A lysine on a loop of the target, right after a proline, stands out in this site: several side chains of the starting nanobody gather around it. The target is a head-tail adaptor protein from Mesorhizobium, possibly a single domain of it.

Target: MTGAGDLDRRIELQSATINNSADYNEEVLTWATYASPWAKMEFHSSTESEASARQYAEMGLFFTIRWRPGVDPKHRLIFEDGTYEILGRPREIGRRQFLKLQARLIE

Starting nanobody: QVQLVESGGGLVQPGGSLRLSCAASRSISSSDEVGWYRQAPGKERESVASHLSSGYLSYADSVKGRFTISRDNAKNTVYLQMNSLKPEDTAVYYCTTTNLRKSTISWGQGTQVTVSS

A model of the two together, with the target as the first chain:
């Protein structure tokens, strides 16, 4: 069970806009932070065994934040200088109490 | 630089179906997003469907249940199956790929879809 005191890591949630560029048929995405919530970070495999860092990078991390609207699988997440893609639809926990995100490092 | 070529557009009556194809000039990385955008005259380009690098499929609310994006890696081809077409689906449809590491999006030249009685 996740309580507010368990949210002790900082993340940034970012969304993109497409900027028209001079390059024909290729445009640049500009990412902007729209929220910087506190989060609980967990590895995909919980407490039974420790997987290697490589396995966690490929399987992803879980981040739990206070519930908020507007988090979309097309957004991305910044954590400790890493950039992560969001894997699938964020999962609501409780009745609008928390939101659980699965994220994978972008190579 | 990948080149994207759309095909399969045309004129169709309301309620009809079309299947758009997008051939890529080379392999699209599994870590790249592929998608379809459309632009009607006088309107901004809007995302229609996306096949995210995670495998998650995202659709605009206006097309959910009617359109299906799919990907054939062996043929370097992306598809958009469009069913139950409506006049408001009339637009130029663009195939896209997004390189998440470079933060760039590449566009095809577009194919016209016209839904008219």
């Amino acid at each position: 069970m996740t309580g507010a005191g368990d949210l002790d890591r900082r993340i940034e949630l970012q969304s993109a806009t497409i900027n028209n560029s001079a390059d024909y048929n290729e445009e640049v995405l500009t990412w902007a932070t729209y929220a910087s919530p506190w989060a609980k970070m967990e590895f995909h495999s919980s407490t039974e065994s420790e997987a290697s860092a490589r396995q966690y990078a490929e399987m992803g991390l879980f981040f739990t934040i206070r519930w908020r609207p507007g988090v979309d699988p097309k957004h991305r997440l910044i954590f400790e200088d890493g950039t992560y893609e969001i894997l699938g639809r964020p999962r609501e926990i409780g009745r609008r109490q928390f939101l659980k995100l699965q994220a994978r490092l972008i190579e | 630089q990948v080149q994207l070529v759309e095909s399969g557009g045309g004129l169709v009556q309301p309620g009809g179906s079309l299947r758009l194809s997008c051939a890529a000039s080379r392999s699209i990385s599994s870590s790249d997003e592929v998608g379809w955008y459309r632009q009607a005259p006088g309107k901004e380009r809007e995302s229609v469907a996306s096949h995210l690098s995670s495998g998650y499929l995202s659709y605009a609310d206006s097309v959910k249940g009617r359109f299906t994006i799919s990907r054939d890696n062996a043929k370097n081809t992306v598809y958009l199956q469009m069913n139950s077409l409506k006049p408001e689906d009339t637009a130029v449809y663009y195939c896209t790929t997004t390189n998440l590491r470079k933060s760039t999006i590449s566009w095809g030249q577009g194919t016209q879809v016209t839904v008219s009685s």

The structures are computed, and every verdict on binding comes from a predicted interface rather than a measurement. Numbering runs sequentially along each chain, not by an antibody scheme.

That lysine is Lys74, met by the binder's CDR2 and nearby framework. The binder's CDR3 and Trp107 run alongside target residues Asn25 to Leu29, pairing backbone to backbone.

Trial 1 mutates the binder's serine 103 to glycine, which is computed to be unfavorable. This CDR3 position keeps its backbone bond to target Leu29 but loses the hydrogen bond to target Trp31. That bond probably matters, and glycine may also loosen the strand.

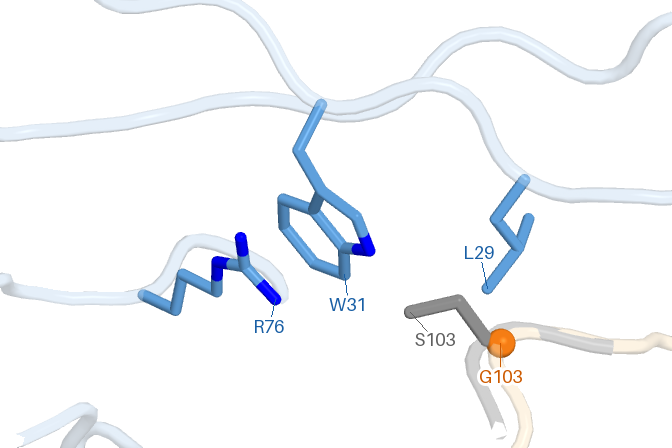
Serine 103 to glycine near target Leu29, Trp31 and Arg76, with the old side chain gray, the new one orange and target residues blue. Only one of the repeated predictions is pictured each time, with dashes for its possible hydrogen bonds; some don't hold up in repeat predictions, and the text doesn't count them.

Trial 2 changes leucine 100 to arginine and serine 106 to arginine, both in CDR3, and the calculation favors the pair. Leu100 lies against target Ile106, whereas Arg100 reaches target Lys74 and bonds to its backbone. Ser106 only grazes the target, but Arg106 hydrogen-bonds to target Asn25 and forms a salt bridge with Glu26, suiting this acidic stretch. Either could supply the gain, and both enter the running best.

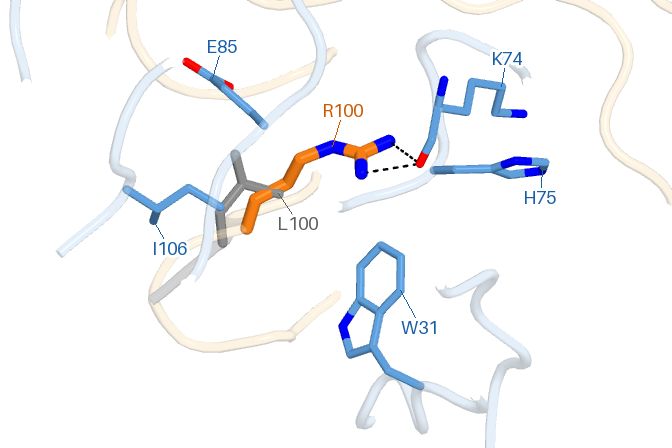
Leucine 100 to arginine, with target Trp31, Lys74, His75, Glu85 and Ile106.

In trial 3, serine 50 to glycine with arginine 101 to asparagine is disfavored by the calculation. The binder's Ser50, in CDR2, gives up only a faint contact with target Lys74. Arg101 rests on target Ile106 and Glu107 and bonds to the Ile106 backbone, while the shorter asparagine hardly reaches the surface. Binder Ser103 also loses its bond to target Trp31. Disturbance of CDR3 is plausible, though neither mutation is isolated.

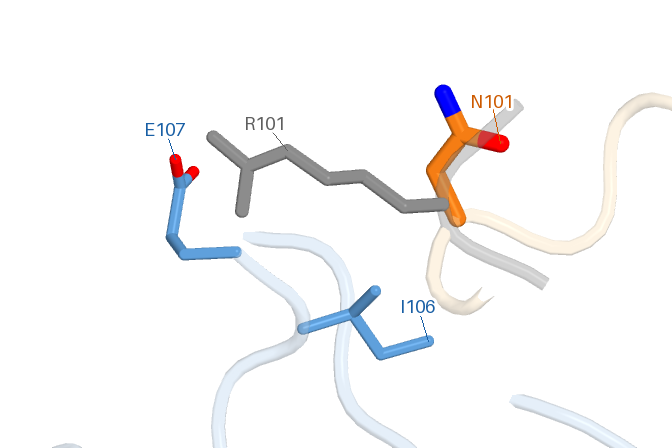
Arginine 101 to asparagine beside target Ile106 and Glu107.

Trial 4, isoleucine 105 to threonine in CDR3, is computed to be strongly unfavorable. The isoleucine nestles against target Ile18, Glu27 and Leu29 while its backbone pairs with Glu27. With threonine, the prediction finds no reliable placement for the binder. Both side chains are branched and suit a strand, so lost hydrophobic surface is the likely cause.

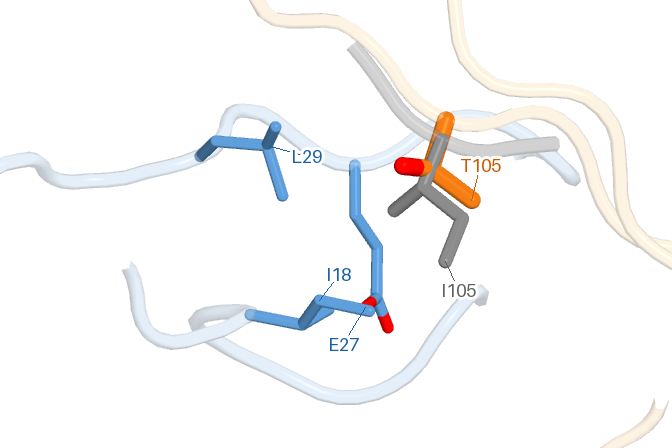
Isoleucine 105 to threonine among target Ile18, Glu27 and Leu29.

Trial 5 combines arginine 101 to lysine with serine 103 to arginine, and the calculation disfavors it. Binder Lys101 keeps the charge but merely brushes target Ile106. Binder Arg103 retains the backbone pairing, loses the bond to target Trp31 and brings a positive charge close to target Arg76. Weaker contact and repulsion may both contribute.

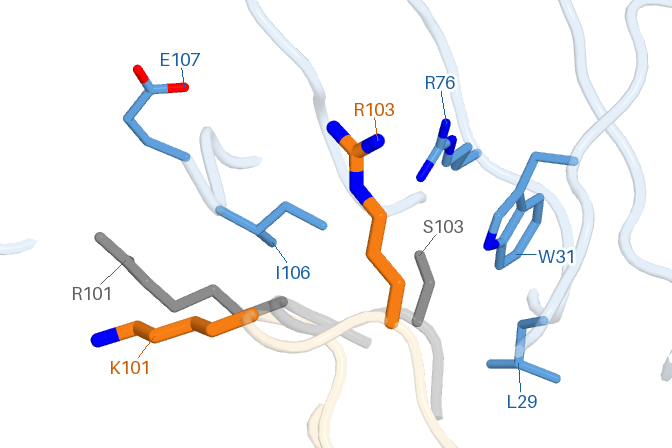
Serine 103 to arginine and arginine 101 to lysine, with target Leu29, Trp31, Arg76, Ile106 and Glu107.

Leucine 52 to phenylalanine and serine 103 to asparagine, in trial 6, are computed to be favorable together. In CDR2, Phe52 covers target Pro73 and Lys74 as leucine does, with a broader face. Binder Asn103 keeps the bonds to target Leu29 and Trp31 and adds one to Arg76, as a neutral amide can without repulsion. Binder Glu33 gains a salt bridge to target Lys74, while Ser47 lets go of that lysine. The credit cannot be divided, and both mutations are carried forward.

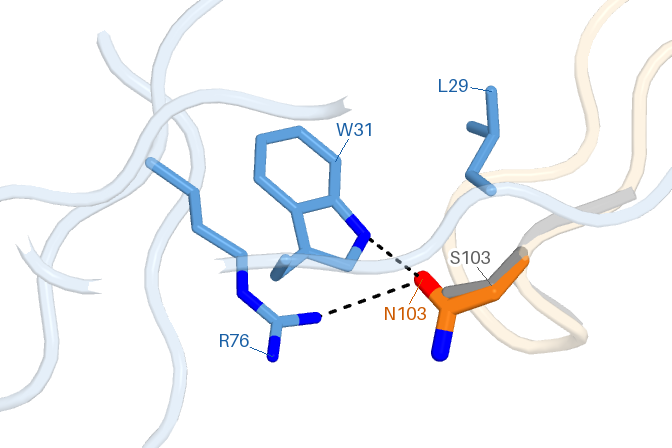
Serine 103 to asparagine near target Leu29, Trp31 and Arg76.

Trial 7 changes serine 58 to glutamine in CDR2, a mutation favored by the calculation. The serine has no consistent contact, while glutamine hydrogen-bonds to target Asp72. Its extra length apparently brings a donor within reach of the carboxylate. Gln58 joins the running best.

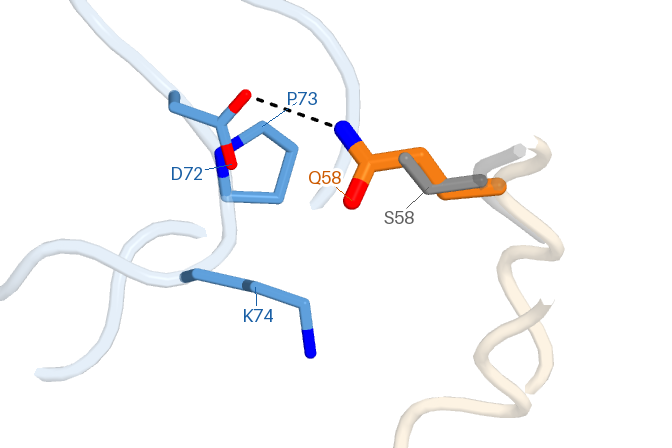
Serine 58 to glutamine beside target Asp72, Pro73 and Lys74.

Trial 8 pairs arginine 100 to alanine with isoleucine 105 to tryptophan and is strongly disfavored. In the running best, Arg100 bonds to the backbone of target Pro73 and His75, which alanine cannot do. Binder Trp105 still touches target Ile18 and Leu29 but no longer packs against Glu27, and binder Asn103 loses its bonds to target Trp31 and Arg76. The large ring may shift the strand, though losing the arginine could matter as much.

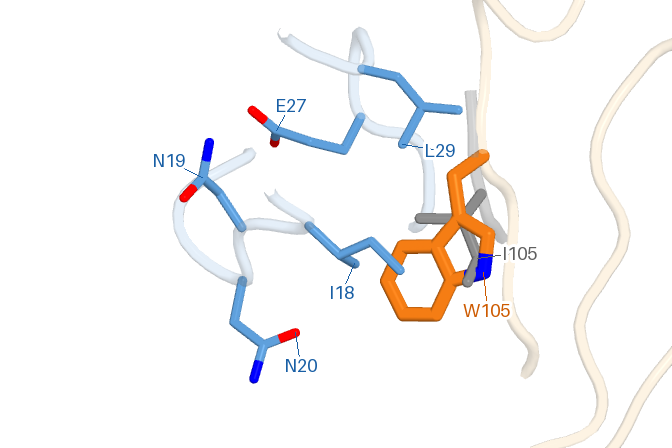
Isoleucine 105 to tryptophan, with target Ile18, Asn20, Glu27 and Leu29.

For trial 9, phenylalanine 52 to tyrosine plus glutamine 58 to asparagine, the computed result is very unfavorable. Binder Tyr52 bonds to the backbone of target Pro73 and Lys74 but stops packing against the lysine, which also loses binder Glu33 and Ser50. The shorter Asn58 leaves target Asp72 for Pro73. The new bonds seem a poor trade for the arrangement they displace.

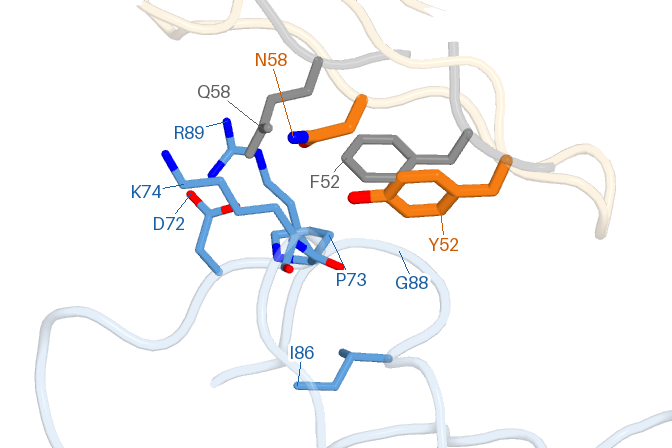
Phenylalanine 52 to tyrosine and glutamine 58 to asparagine around target Asp72, Pro73, Lys74 and Arg89.

Trial 10 takes glutamine 58 to tyrosine, and the calculation strongly disfavors it. The ring leans on target Lys74 in place of the bond to Asp72. Binder Arg100 loses its bond to target Pro73, and binder Lys64 approaches the like-charged target Arg89. Serine also lacks the Asp72 bond yet costs less, so the ring probably disturbs the fit as well.

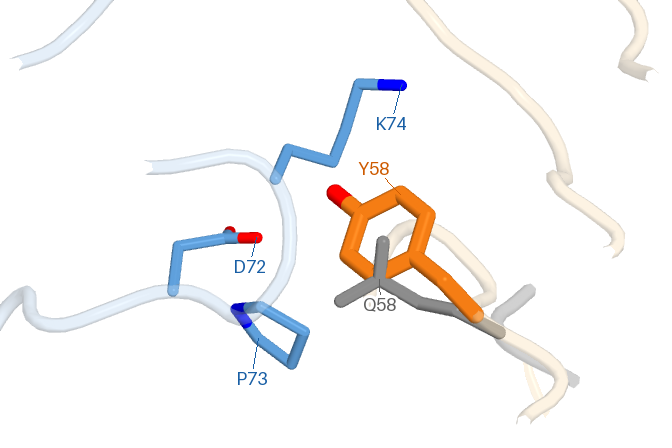
Glutamine 58 to tyrosine beside target Asp72, Pro73 and Lys74.

In trial 11, tyrosine 56 to valine with arginine 106 to threonine is computed to be unfavorable. Tyr56, in CDR2, spans target Pro73, Gly88 and Arg89, of which valine reaches only Gly88. Binder Arg106 by now forms salt bridges with target Asp23 and Glu26, whereas threonine simply rests on Asn25. Less coverage and lost charge pairing are both plausible costs.

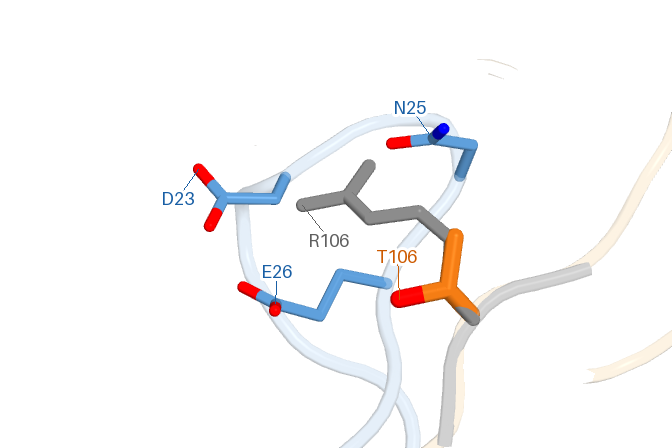
Arginine 106 to threonine near target Asp23, Asn25 and Glu26.

Trial 12 makes the CDR3 mutations asparagine 103 to aspartate and threonine 104 to phenylalanine, which the calculation disfavors. Aspartate might be expected to suit target Arg76, yet it keeps only the backbone bond to Leu29, losing both Arg76 and Trp31. Binder Phe104 lies on target Glu26 just as threonine does. Binder Arg100 also leaves target Pro73 and His75 and nears the like-charged Arg104, suggesting a wider shift of the loop.

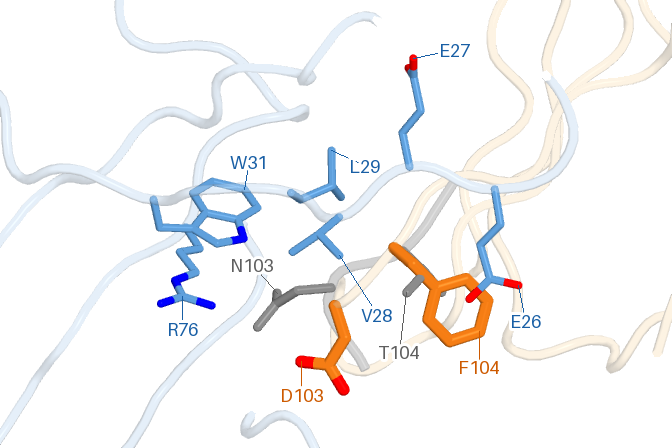
Asparagine 103 to aspartate and threonine 104 to phenylalanine, with target Glu26, Leu29, Trp31 and Arg76.

Threonine 104 to tyrosine and arginine 106 to asparagine, in trial 13, are computed to be markedly unfavorable. Binder Tyr104 adds nothing to the existing contact with target Glu26, and neutral Asn106 forfeits the salt bridges to target Asp23 and Glu26. Binder Asn103 also releases target Arg76. Lost charge pairing is a likely contributor, but the tyrosine may share the blame.

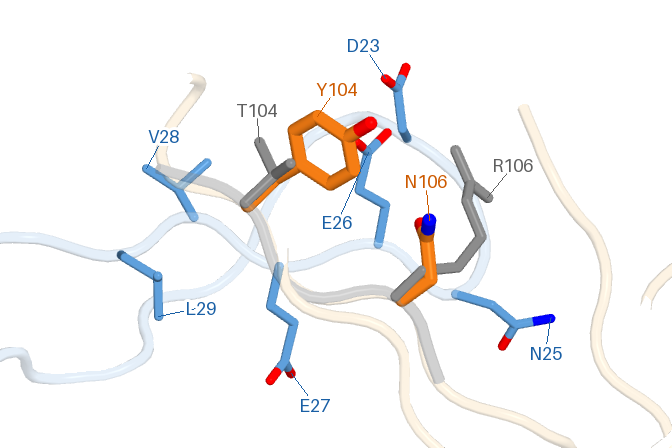
Threonine 104 to tyrosine and arginine 106 to asparagine along target Asp23, Asn25, Glu26 and Val28.

Trial 14, arginine 100 to threonine with threonine 104 to isoleucine, is heavily disfavored by the calculation. Binder Thr100 loses the bonds to the backbone of target Pro73 and His75 and only skims Glu85 and Ile106. Binder Ile104 stays on target Glu26, but Ile105 slips off target Leu29 and Arg106 off target Asp23. As with alanine, a short residue at 100 may leave CDR3 less well anchored, though neither is tested alone.

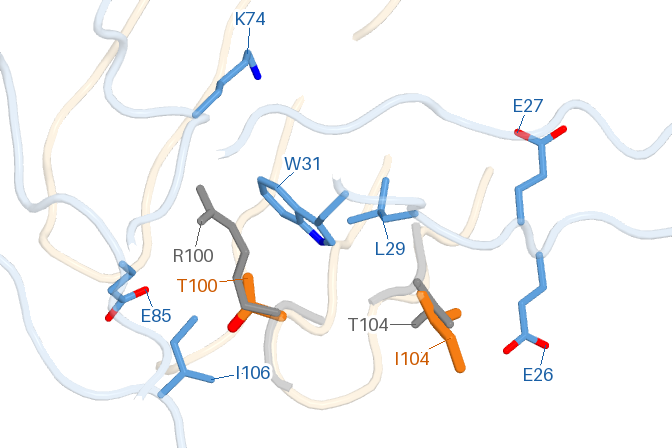
Arginine 100 to threonine and threonine 104 to isoleucine, with target Glu26, Leu29, Lys74, Glu85 and Ile106.

Trial 15 changes glutamate 33 to leucine and arginine 101 to glutamine, an unfavorable combination by the calculation. Leu33, in CDR1, cannot keep the salt bridge to target Lys74, while Gln101 preserves the contact with target Ile106. Binder Ser47 and Gln58 pick up hydrogen bonds to the lysine, but these neutral partners apparently do not make up for what the two mutations remove.

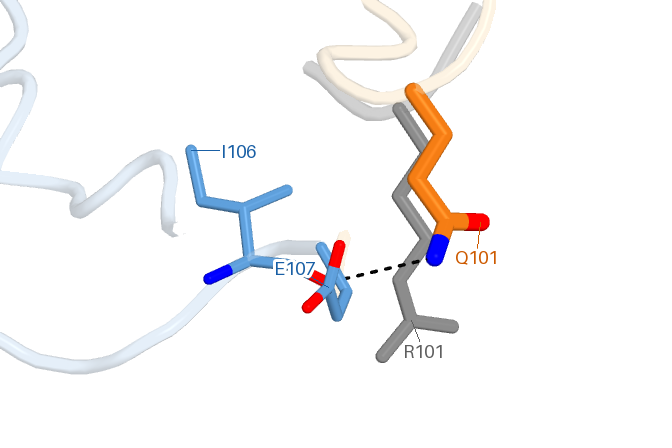
Arginine 101 to glutamine beside target Ile106 and Glu107.

In trial 16, tyrosine 56 to proline is computed to be strongly unfavorable. The ring covering target Pro73, Gly88 and Arg89 is gone, and no dependable binding arrangement is predicted. Valine also shrinks this side chain but still yields a modelled complex, so proline's constraint on the CDR2 backbone probably adds to the damage.

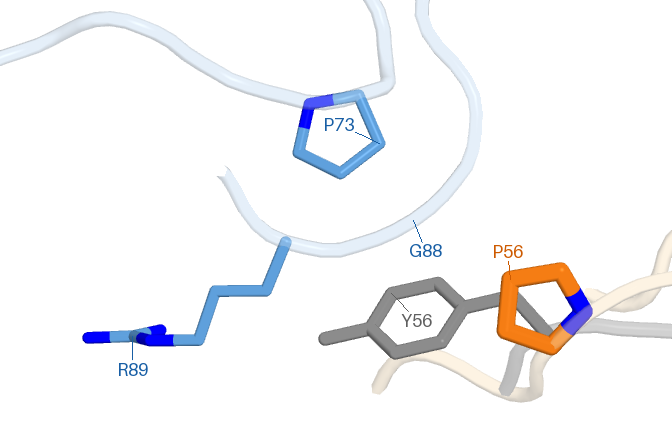
Tyrosine 56 to proline, laid onto the earlier design's pose, with target Pro73, Gly88 and Arg89.

The best design overall comes from trial 7 and carries Phe52, Gln58, Arg100, Asn103 and Arg106. The calculation strongly favors it over the start and predicts its interface with confidence.

Final nanobody: QVQLVESGGGLVQPGGSLRLSCAASRSISSSDEVGWYRQAPGKERESVASHFSSGYLQYADSVKGRFTISRDNAKNTVYLQMNSLKPEDTAVYYCTTTNRRKNTIRWGQGTQVTVSS

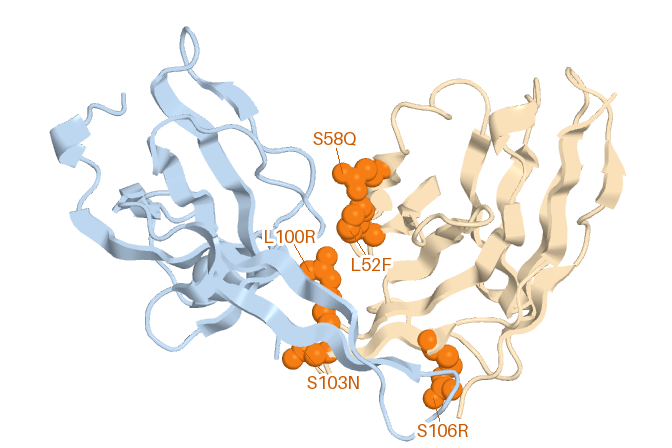
The final complex, with the target pale blue, the binder pale orange and side chains that differ from the start as orange spheres.

Along the target's strand, the predictions favor intact backbone pairing and isoleucine at binder position 105, against target Ile18 and Leu29. Binder Trp107 and Arg45, never varied, also engage target Glu27. Position 103 does best with a neutral hydrogen-bonding side chain for target Trp31 and Arg76, and 106 with arginine for target Asp23 and Glu26.

Around the target's Asp72 to His75 loop, they favor binder glutamine at 58, tyrosine at 56, phenylalanine at 52, an acid at 33 and arginine reaching the backbone from 100. The evidence for 33, 52, 100 and 106, and for keeping Arg101 and Thr104, comes only from paired mutations.

The clearest things to avoid in the binder are threonine at 105, proline at 56, tyrosine at 58 and glycine at 103. With less certainty, the predictions also argue against either charge at 103, short side chains at 100 or 106, a hydroxyl on the ring at 52, and extra bulk at 104 or 105.